# Reading a nanobody interface through its mutants

The target is a DUF2442 domain-containing protein from Paracoccaceae, possibly one domain of it: MARETVVYSYDHITHLGTISLIPEGQGRYKVMISDENMGSYHSPQAAVYDVANDHLGTTPWNIDLSTLGIPEDLSEWNRKVFAVVKGLRPA

The starting binder is a nanobody (VHH) of 124 residues: QVQLVESGGGSVQAGGSLRLSCAASGSISSNDLMAWFRQAPGKGREGVAVIGGLTAYSDAVKGRFTISQDNAKNTLYLQMNSLKPEDTAMYYCAAVLDLTDYEITSDDDYYKYWGQGTQVTVSS

Co-folded model of the target and the binder:
């Protein structure tokens, strides 16, 4: 059976723009807001928790993120295929 | 509309290291898929490492080789450590521009642009 791995990204749309969770290898995810990297997380679940609770420090929107109703449950975020890896081992 | 030129090949004893470079003429973006392939005498061409948002490696090289990219120089690299005689091959840089399907693959039919190759020879 040919090796195939699907890797997902996640986003959440707010009235200020989109918050994205982007894979960066080894299961880690970076949080992107307005093209700025807000930090690296060992899982997308850990990233979502910090985003929803305003644990990112100063962001480009300069607002308390907890006021935006961002879901703490990753299943409520938009899941997109980031990559399909065939015939190789993702790092 | 991209030309690829490999360099950095050579001869090395087992256990040694080499760093391959692939210079790209023209713009390389995060939407592009870049790869190293290799072909040993009498064998088919095989994928070694791919970068296109994530990195991926063949089982034979994972843990020993590292693919990377310098956006400022439009250059793709392959750092090859702990080299073995089985790594002896012609190494090729390859690319697909403007991916729309997010596929990271070792299928060489997928790649549209190819360099001429650089030889790596590992003696025991």
């Amino acid at each position: 059976m040919a090796r195939e791995t699907v890797v997902y990204s996640y986003d959440h749309i707010t009235h200020l723009g989109t918050i994205s969770l982007i894979p960066e290898g080894q299961g880690r995810y970076k949080v992107m807001i307005s093209d700025e990297n807000m930090g690296s997380y060992h899982s997308p679940q850990a990233a979502v928790y910090d985003v929803a609770n305003d644990h990112l420090g100063t962001t480009p929107w300069n607002i308390d993120l907890s006021t935006l109703g961002i879901p703490e449950d990753l299943s409520e975020w938009n899941r997109k295929v980031f990559a399909v890896v065939k015939g190789l081992r993702p790092a | 509309q991209v030309q690829l030129v490999e360099s950095g090949g050579g001869s090395v004893q087992a256990g040694g290291s080499l760093r391959l470079s692939c210079a790209a003429s023209g713009s390389i973006s995060s939407n592009d898929l870049m790869a190293w392939f290799r072909q040993a005498p009498g064998k088919g061409r095989e994928g070694v490492a791919v970068i296109g948002g994530l990195t991926a490696y063949s089982d034979a090289v994972k843990g020993r080789f590292t693919i990377s990219q310098d956006n400022a120089k439009n250059t793709l690299y392959l750092q090859m450590n702990s080299l073995k005689p089985e790594d002896t091959a012609m190494y090729y840089c390859a690319a697909v521009l403007d991916l729309t399907d997010y596929e990271i693959t070792s299928d060489d039919d997928y790649y549209k642009y190819w360099g001429q190759g650089t030889q790596v020879t590992v003696s025991s």

The structures and binding effects described here come from computation rather than experiment. Residues are numbered sequentially along each chain, not by an antibody scheme.

The site centres on the target's C-terminal stretch, a strand from Phe82 to Lys86 followed by a loop ending at Ala91. The binder's CDR3 pairs with that strand through backbone hydrogen bonds. Its CDR2 follows the loop, reaches target Val7, Pro23 and Glu24, and forms salt bridges from Asp59 to target Arg3 and Arg89. Mutations are always in the binder, and each mutant is built from and compared with the current lead, initially the starting design.

## 1. p.Leu54Tyr and p.Ser106Glu

Leu54 in CDR2 rests against target Val7, Pro23, Glu24 and Phe82. Ser106 in CDR3 makes a backbone hydrogen bond with target Lys86 and touches Leu88. The pair is predicted to weaken binding greatly, and no reliable binding pose emerges. Both new side chains are larger and may crowd the interface, but their effects cannot be separated.

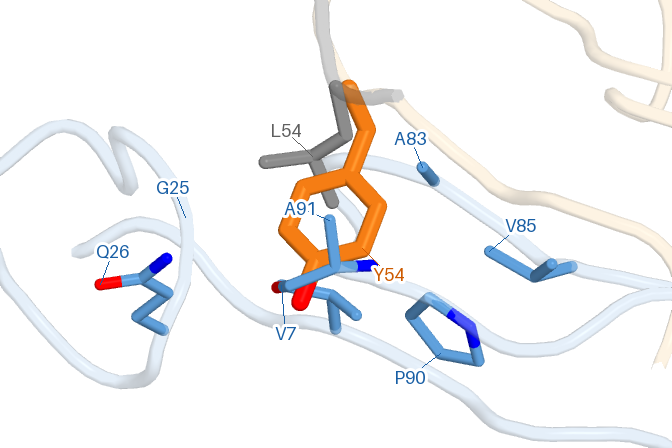
Mutation p.Leu54Tyr, overlaid on the earlier pose near target Val7, Ala83 and Val85, with the old side chain gray, the new one orange and target residues blue. Each close-up shows one of several predicted models, with close polar atoms joined by dashes; the text counts only contacts that most of the models share.

## 2. p.Thr105Trp

Thr105 in CDR3 only grazes target Lys86 and Leu88. With tryptophan here, predicted binding weakens sharply. The complex has no trustworthy arrangement; perhaps so large a ring disturbs the backbone pairing on either side.

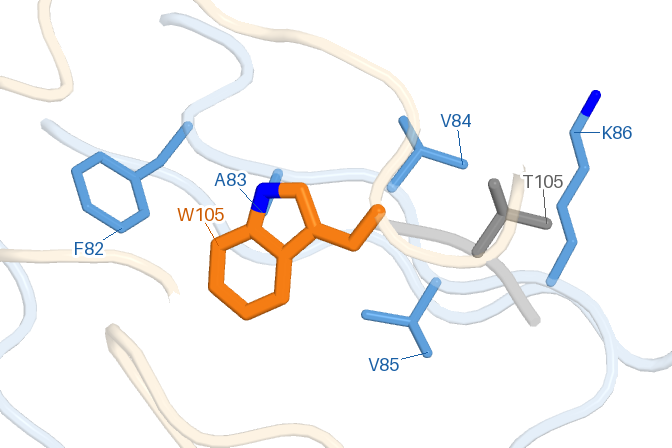
Mutation p.Thr105Trp beside target Phe82 through Lys86.

## 3. p.Ala56Lys

The methyl group of Ala56 in CDR2 meets target Leu88. Lysine is predicted to weaken binding severely, leaving the pose uncertain. A long, charged side chain probably fits poorly in this close hydrophobic contact.

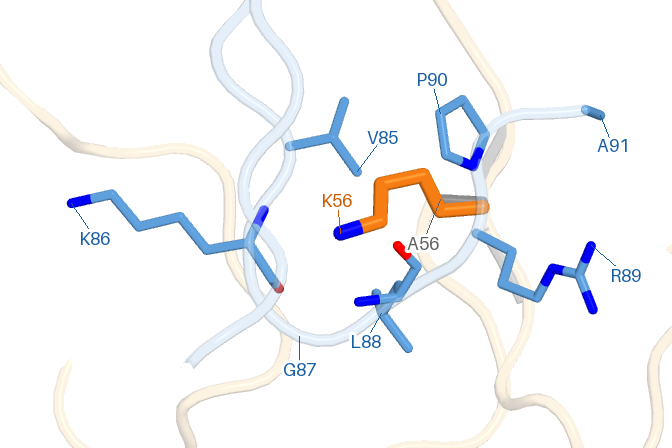
Mutation p.Ala56Lys, overlaid on the earlier pose near target Val85 through Ala91.

## 4. p.Glu103Val and p.Ile104Leu

In CDR3, Glu103 lies against target Lys86 and forms a salt bridge with it. Ile104 touches target Ala83 and Val85 and makes backbone hydrogen bonds with Val84 and Lys86. Together the mutations are predicted to strengthen binding, and this mutant becomes the current lead.

Val103 loses the salt bridge but still touches Lys86. Leu104 keeps both hydrogen bonds and the Val85 contact, while binder Ser106 gains a hydrogen bond to the backbone of target Gly87. Valine's preference for strands may help, although neither mutation can be credited alone.

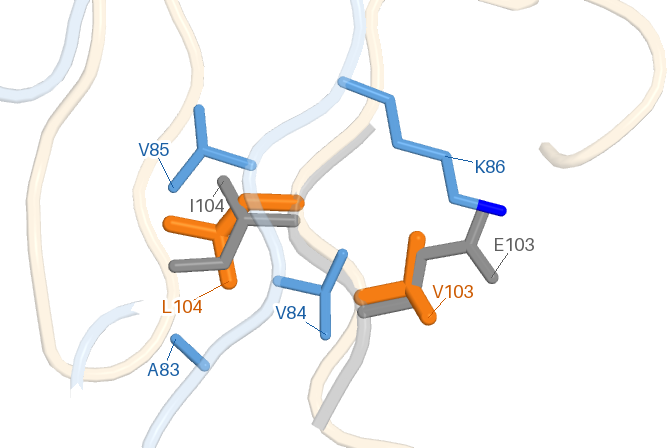
Mutations p.Glu103Val and p.Ile104Leu beside target Ala83 through Lys86.

## 5. p.Leu54Val and p.Ala56Ile

Leu54 occupies the target patch around Val7 and Phe82, and Ala56 adjoins target Leu88. Shortening one while enlarging the other is predicted to weaken binding markedly. No dependable pose remains. Valine may fall short, isoleucine may crowd, or both.

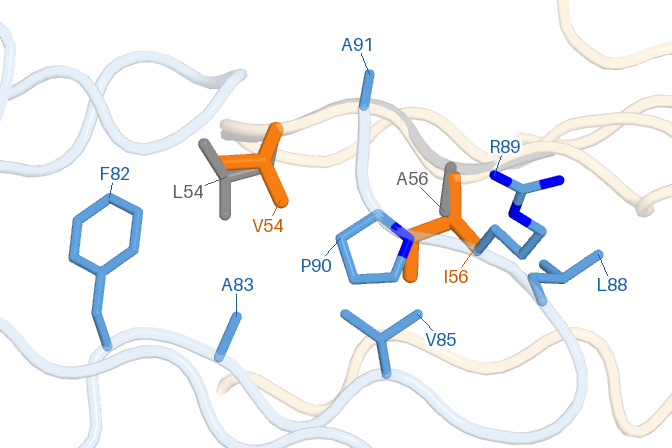
Mutations p.Leu54Val and p.Ala56Ile, overlaid on the earlier pose near target Phe82, Val85 and Leu88.

## 6. p.Ala56Phe

This mutant replaces only Ala56, the neighbour of target Leu88. Modelled binding is far weaker, with the binder's placement unresolved. Since both a charged and a hydrophobic replacement fare badly alone, lack of room is the likeliest explanation.

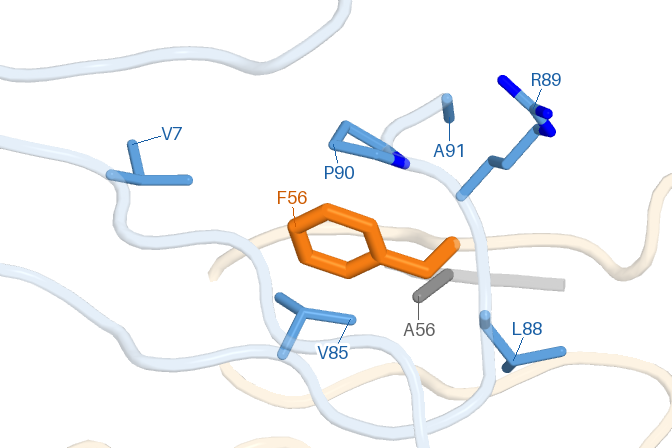
Mutation p.Ala56Phe near target Val85, Leu88 and Arg89.

## 7. p.Tyr57Trp and p.Ser106Ile

Tyr57 in CDR2 makes a backbone hydrogen bond with target Arg89 and touches Ala91. Ser106 bonds to target Lys86 and Gly87, beside Leu88. A large weakening of binding is predicted, without a credible pose. Isoleucine removes a hydroxyl and both mutations add bulk, so either could be responsible.

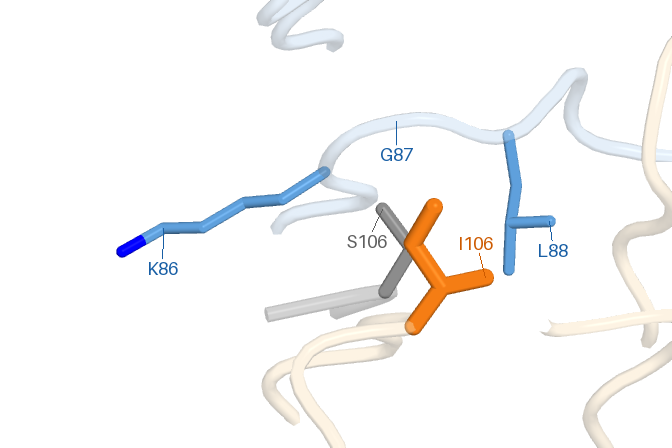
Mutation p.Ser106Ile beside target Lys86, Gly87 and Leu88.

## 8. p.Leu54Ser

Leu54, which covers target Val7, Pro23 and Phe82, becomes small and polar. The change is predicted to weaken binding drastically, and the complex cannot be placed with confidence. Serine presumably leaves this hydrophobic patch unfilled.

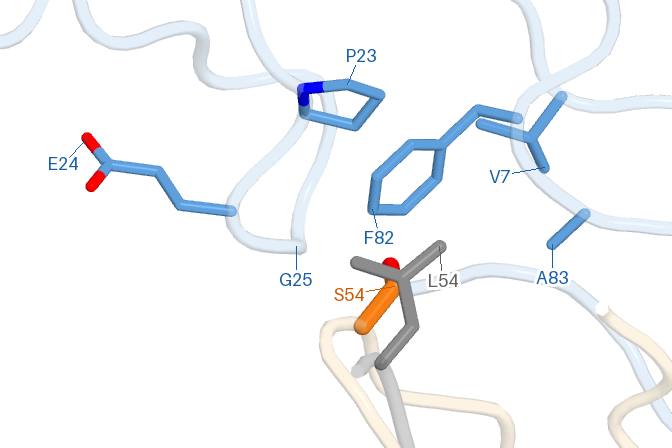
Mutation p.Leu54Ser among target Val7, Pro23, Glu24 and Phe82.

## 9. p.Thr100Ser

Thr100 in CDR3 has no persistent contact with the target. Predicted binding is essentially unchanged, so the current lead stays. Serine makes no lasting contact either, and a touch between binder Tyr102 and target Ala83 brings no evident benefit.

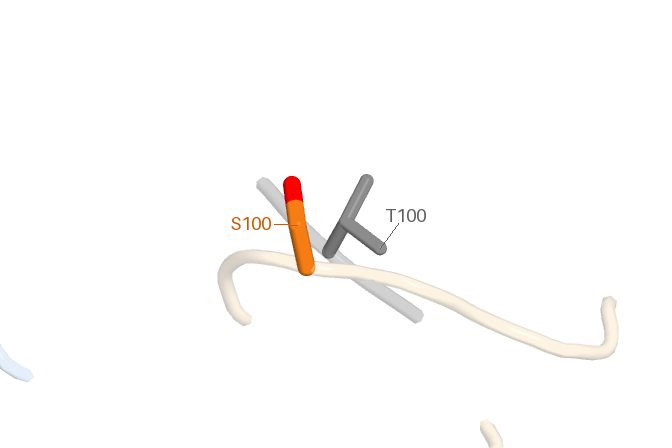
Mutation p.Thr100Ser, with no target residue close enough to draw.

## 10. p.Val103Asp and p.Leu104Gln

Val103 leans on target Lys86, while Leu104 touches Val85 and pairs with the target backbone. These polar replacements are predicted to weaken binding substantially, and no convincing pose is found. Aspartate could in principle pair with lysine, but it favors strands poorly, and glutamine is a less natural partner for valine. Either drawback might dominate.

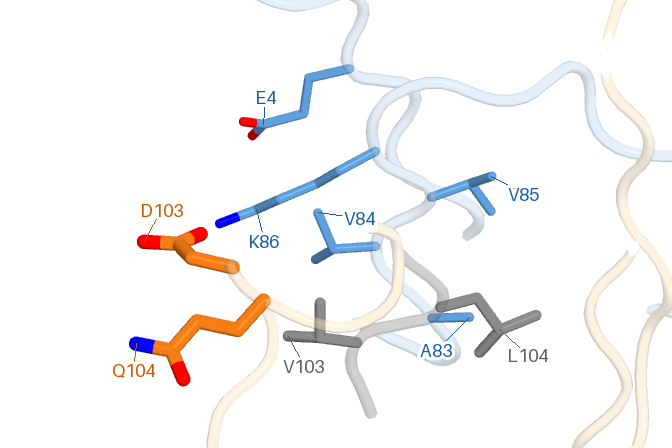
Mutations p.Val103Asp and p.Leu104Gln, overlaid on the earlier pose near target Ala83 through Lys86.

## 11. p.Leu54Phe

Here an aromatic ring replaces Leu54 against target Val7, Pro23 and Phe82. Binding is expected to weaken greatly, with no well-defined complex. Hydrophobicity alone appears insufficient: taken with the serine result, this suggests that the patch needs leucine's size and shape.

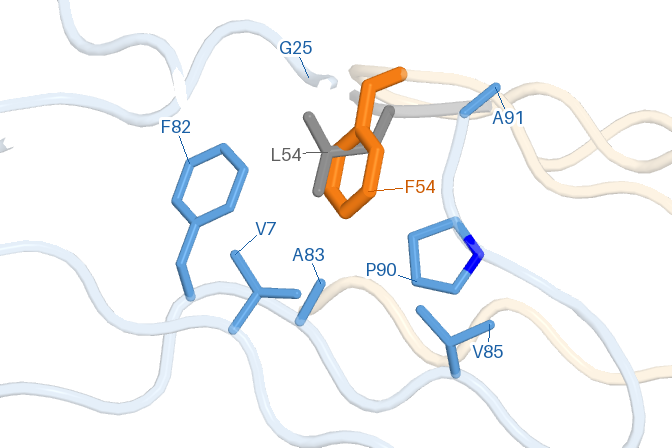
Mutation p.Leu54Phe near target Val7, Phe82, Ala83 and Val85.

## 12. p.Thr55Ile

Thr55 in CDR2 engages target Ala91 through a backbone hydrogen bond. Isoleucine is predicted to strengthen binding and joins Val103 and Leu104 in the current lead.

Ile55 preserves the bond and adds nonpolar contact with Ala91, while binder Tyr102 picks up contact with target Ala83. Isoleucine branches like threonine, so it probably suits the same backbone shape while offering more hydrophobic surface.

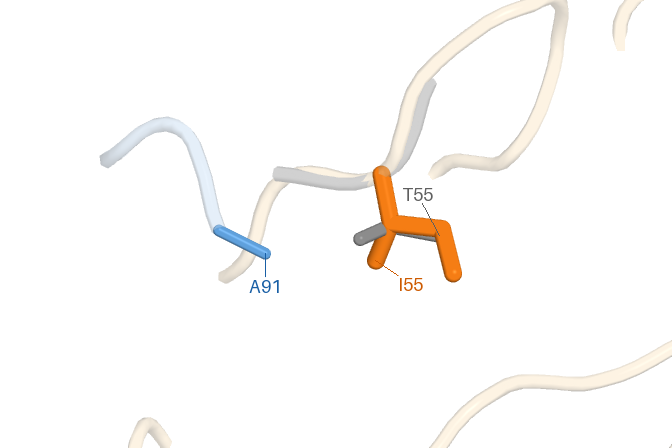
Mutation p.Thr55Ile beside target Ala91.

## 13. p.Gly53Asn

Gly53 in CDR2 just brushes target Phe82. The prediction for asparagine is stronger binding, and the mutation is carried forward.

Asn53 lies against Phe82 and hydrogen-bonds to its backbone. Binder Ser106 also settles against target Gly87, though Tyr102 loses its Ala83 contact. A compact amide can reach a backbone group that glycine cannot, which plausibly explains the gain.

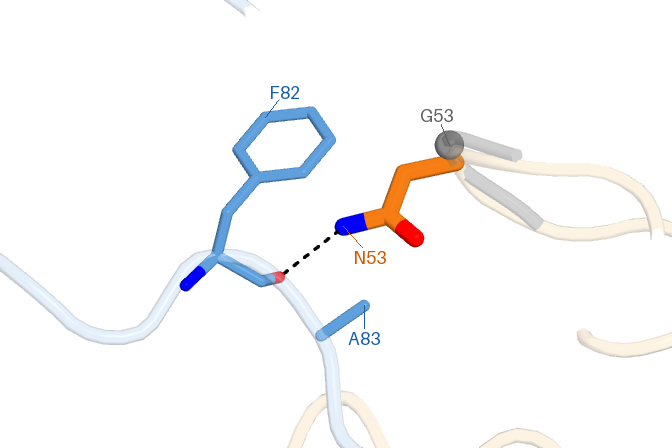
Mutation p.Gly53Asn beside target Phe82 and Ala83.

## 14. p.Ser106Tyr

Ser106 now hydrogen-bonds to target Lys86 and Gly87 and nestles against Gly87 and Leu88. Tyrosine is predicted to weaken binding considerably.

Tyr106 retains only the Leu88 contact. Farther away, binder Val50 parts from target Leu88, and Tyr57 loses its hydrogen bond to target Arg89, against which Asp59 no longer rests. The ring seems to pry the target's loop away from CDR2.

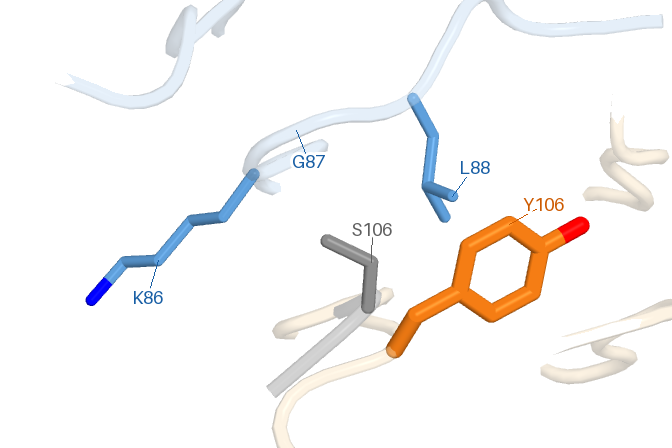
Mutation p.Ser106Tyr beside target Lys86, Gly87 and Leu88.

## 15. p.Tyr57Ala and p.Tyr102Ser

Tyr57 touches target Ala91, and Tyr102 in CDR3 touches target Phe82; their backbones bond to Arg89 and Val84, respectively. Removing both rings leaves predicted binding about the same, and the current lead is retained.

Both backbone bonds survive. The ring contacts disappear, but Ser102 adds a hydrogen bond to the Phe82 backbone. These positions may contribute mainly through their main chains, although opposing effects could cancel.

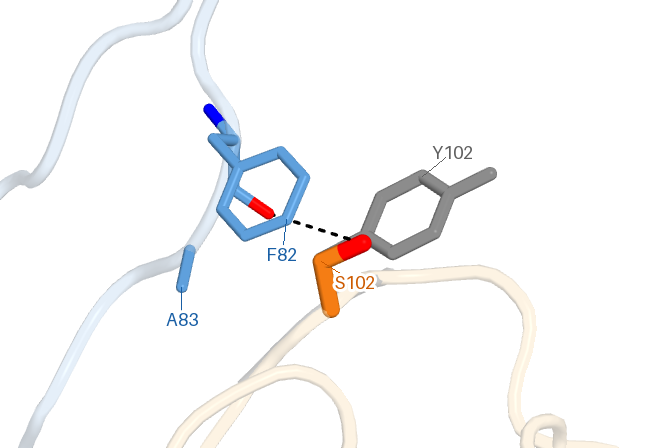
Mutation p.Tyr102Ser beside target Phe82 and Ala83.

## 16. p.Asn53Tyr and p.Ile55Val

Asn53 touches and hydrogen-bonds to target Phe82, as Ile55 does to target Ala91. This combination is predicted to weaken binding by a wide margin.

Val55 keeps both interactions, whereas Tyr53 touches Phe82 without the hydrogen bond. That loss makes position 53 the likelier cause, but the pair does not isolate it.

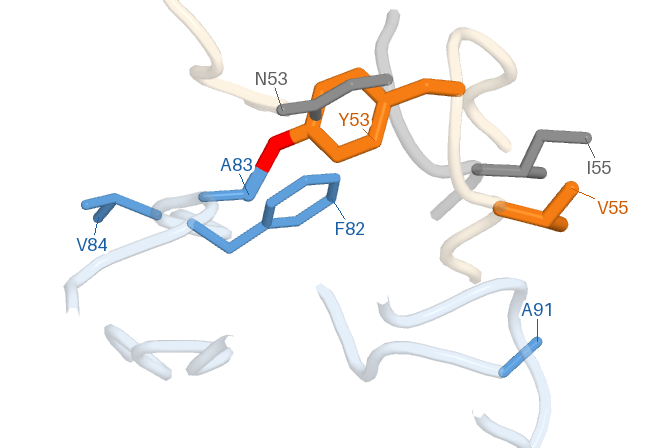
Mutations p.Asn53Tyr and p.Ile55Val near target Phe82, Ala83 and Ala91.

## 17. p.Ser106Trp

Tryptophan takes the place of Ser106 alongside target Lys86, Gly87 and Leu88. Computed binding weakens steeply.

The pose shifts, and Trp106 merely skims Lys86 and Leu88. Binder Val50 loses target Leu88 and Ile55 lets go of target Ala91, while Leu54 gains contact with target Ala83. As with tyrosine, the space appears too tight for a ring.

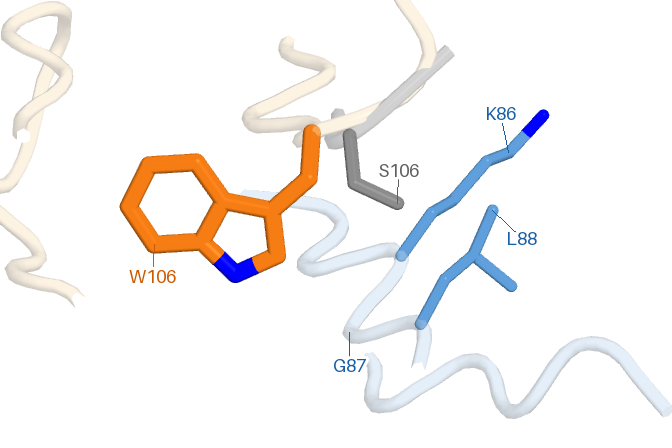
Mutation p.Ser106Trp beside target Lys86, Gly87 and Leu88.

## 18. p.Tyr102Phe

Tyr102 touches target Phe82 and pairs with the backbone of Val84. Dropping its hydroxyl has no clear effect on predicted binding, and the mutation is not kept. Phe102 holds the backbone bond but loses the Phe82 contact, which therefore seems to matter little.

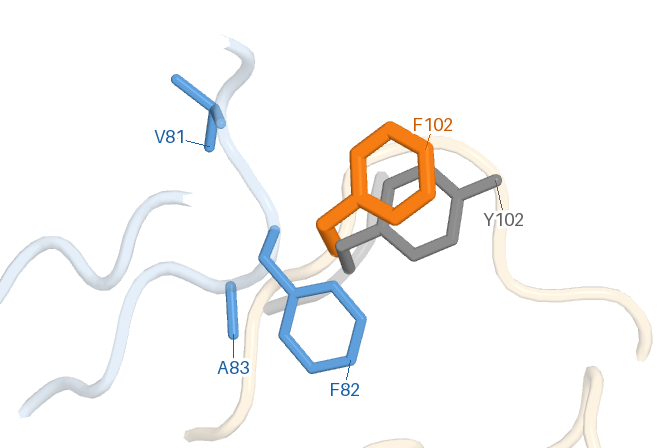
Mutation p.Tyr102Phe near target Val81, Phe82 and Ala83.

## 19. p.Tyr102Glu

The same Tyr102, next to target Phe82 and Val84, becomes acidic. Predicted binding again holds steady, so tyrosine stays. Glu102 maintains both the Phe82 contact and the bond to Val84. Every variant here preserves that backbone bond, which probably explains the tolerance.

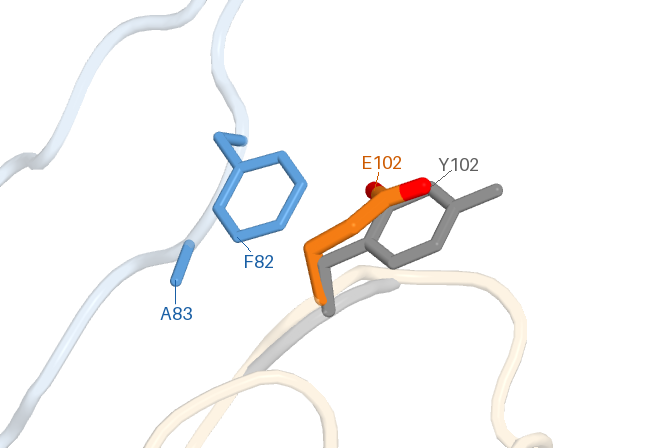
Mutation p.Tyr102Glu beside target Phe82 and Ala83.

## The resulting design

The best design overall is mutant 13, carrying p.Gly53Asn, p.Thr55Ile, p.Glu103Val and p.Ile104Leu. It has a confidently modelled interface and is predicted to bind far more strongly than the starting nanobody.

Its sequence is: QVQLVESGGGSVQAGGSLRLSCAASGSISSNDLMAWFRQAPGKGREGVAVIGNLIAYSDAVKGRFTISQDNAKNTLYLQMNSLKPEDTAMYYCAAVLDLTDYVLTSDDDYYKYWGQGTQVTVSS

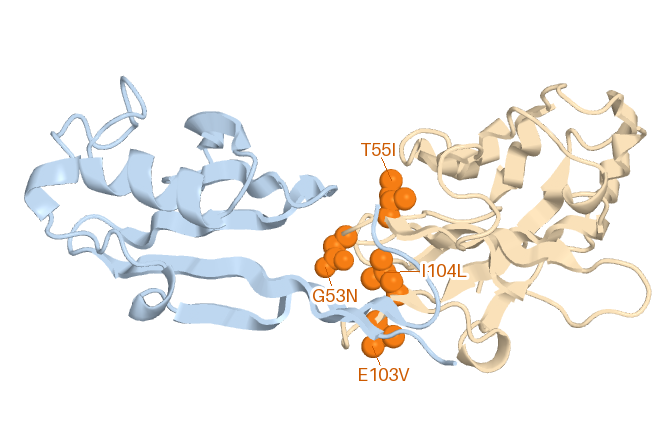
The whole final complex, with the target pale blue, the binder pale orange and side chains that differ from the start as orange spheres.

## What this target wants

The predictions favor a binder that follows the target's C-terminal backbone closely. Binder positions 102, 104 and 106 pair with target Val84 and Lys86, while 55 and 57 pair with Ala91 and Arg89. Valine at 103 with leucine at 104 suits the strand, even without a salt bridge to Lys86. In CDR2, the favored side chains are a compact hydrogen-bonding asparagine at 53 for Phe82, leucine at 54 for the Val7, Pro23 and Phe82 patch, and hydrophobic isoleucine at 55 for Ala91.

Around target Gly87 and Leu88, the predictions favor small residues: alanine at binder position 56 and serine at 106. Binder Val50 also contacts Leu88, and Asp59 and Lys62 meet the target around Arg89, but these three are untested. Position 102 accepts varied side chains, 100 accepts serine, and 57 tolerates alanine at least alongside Ser102.

The changes to avoid, on these predictions, are added bulk at 56 or 106, tryptophan at 105, a smaller or aromatic residue at 54, the polar pair Asp103 and Gln104, and Tyr53 combined with Val55.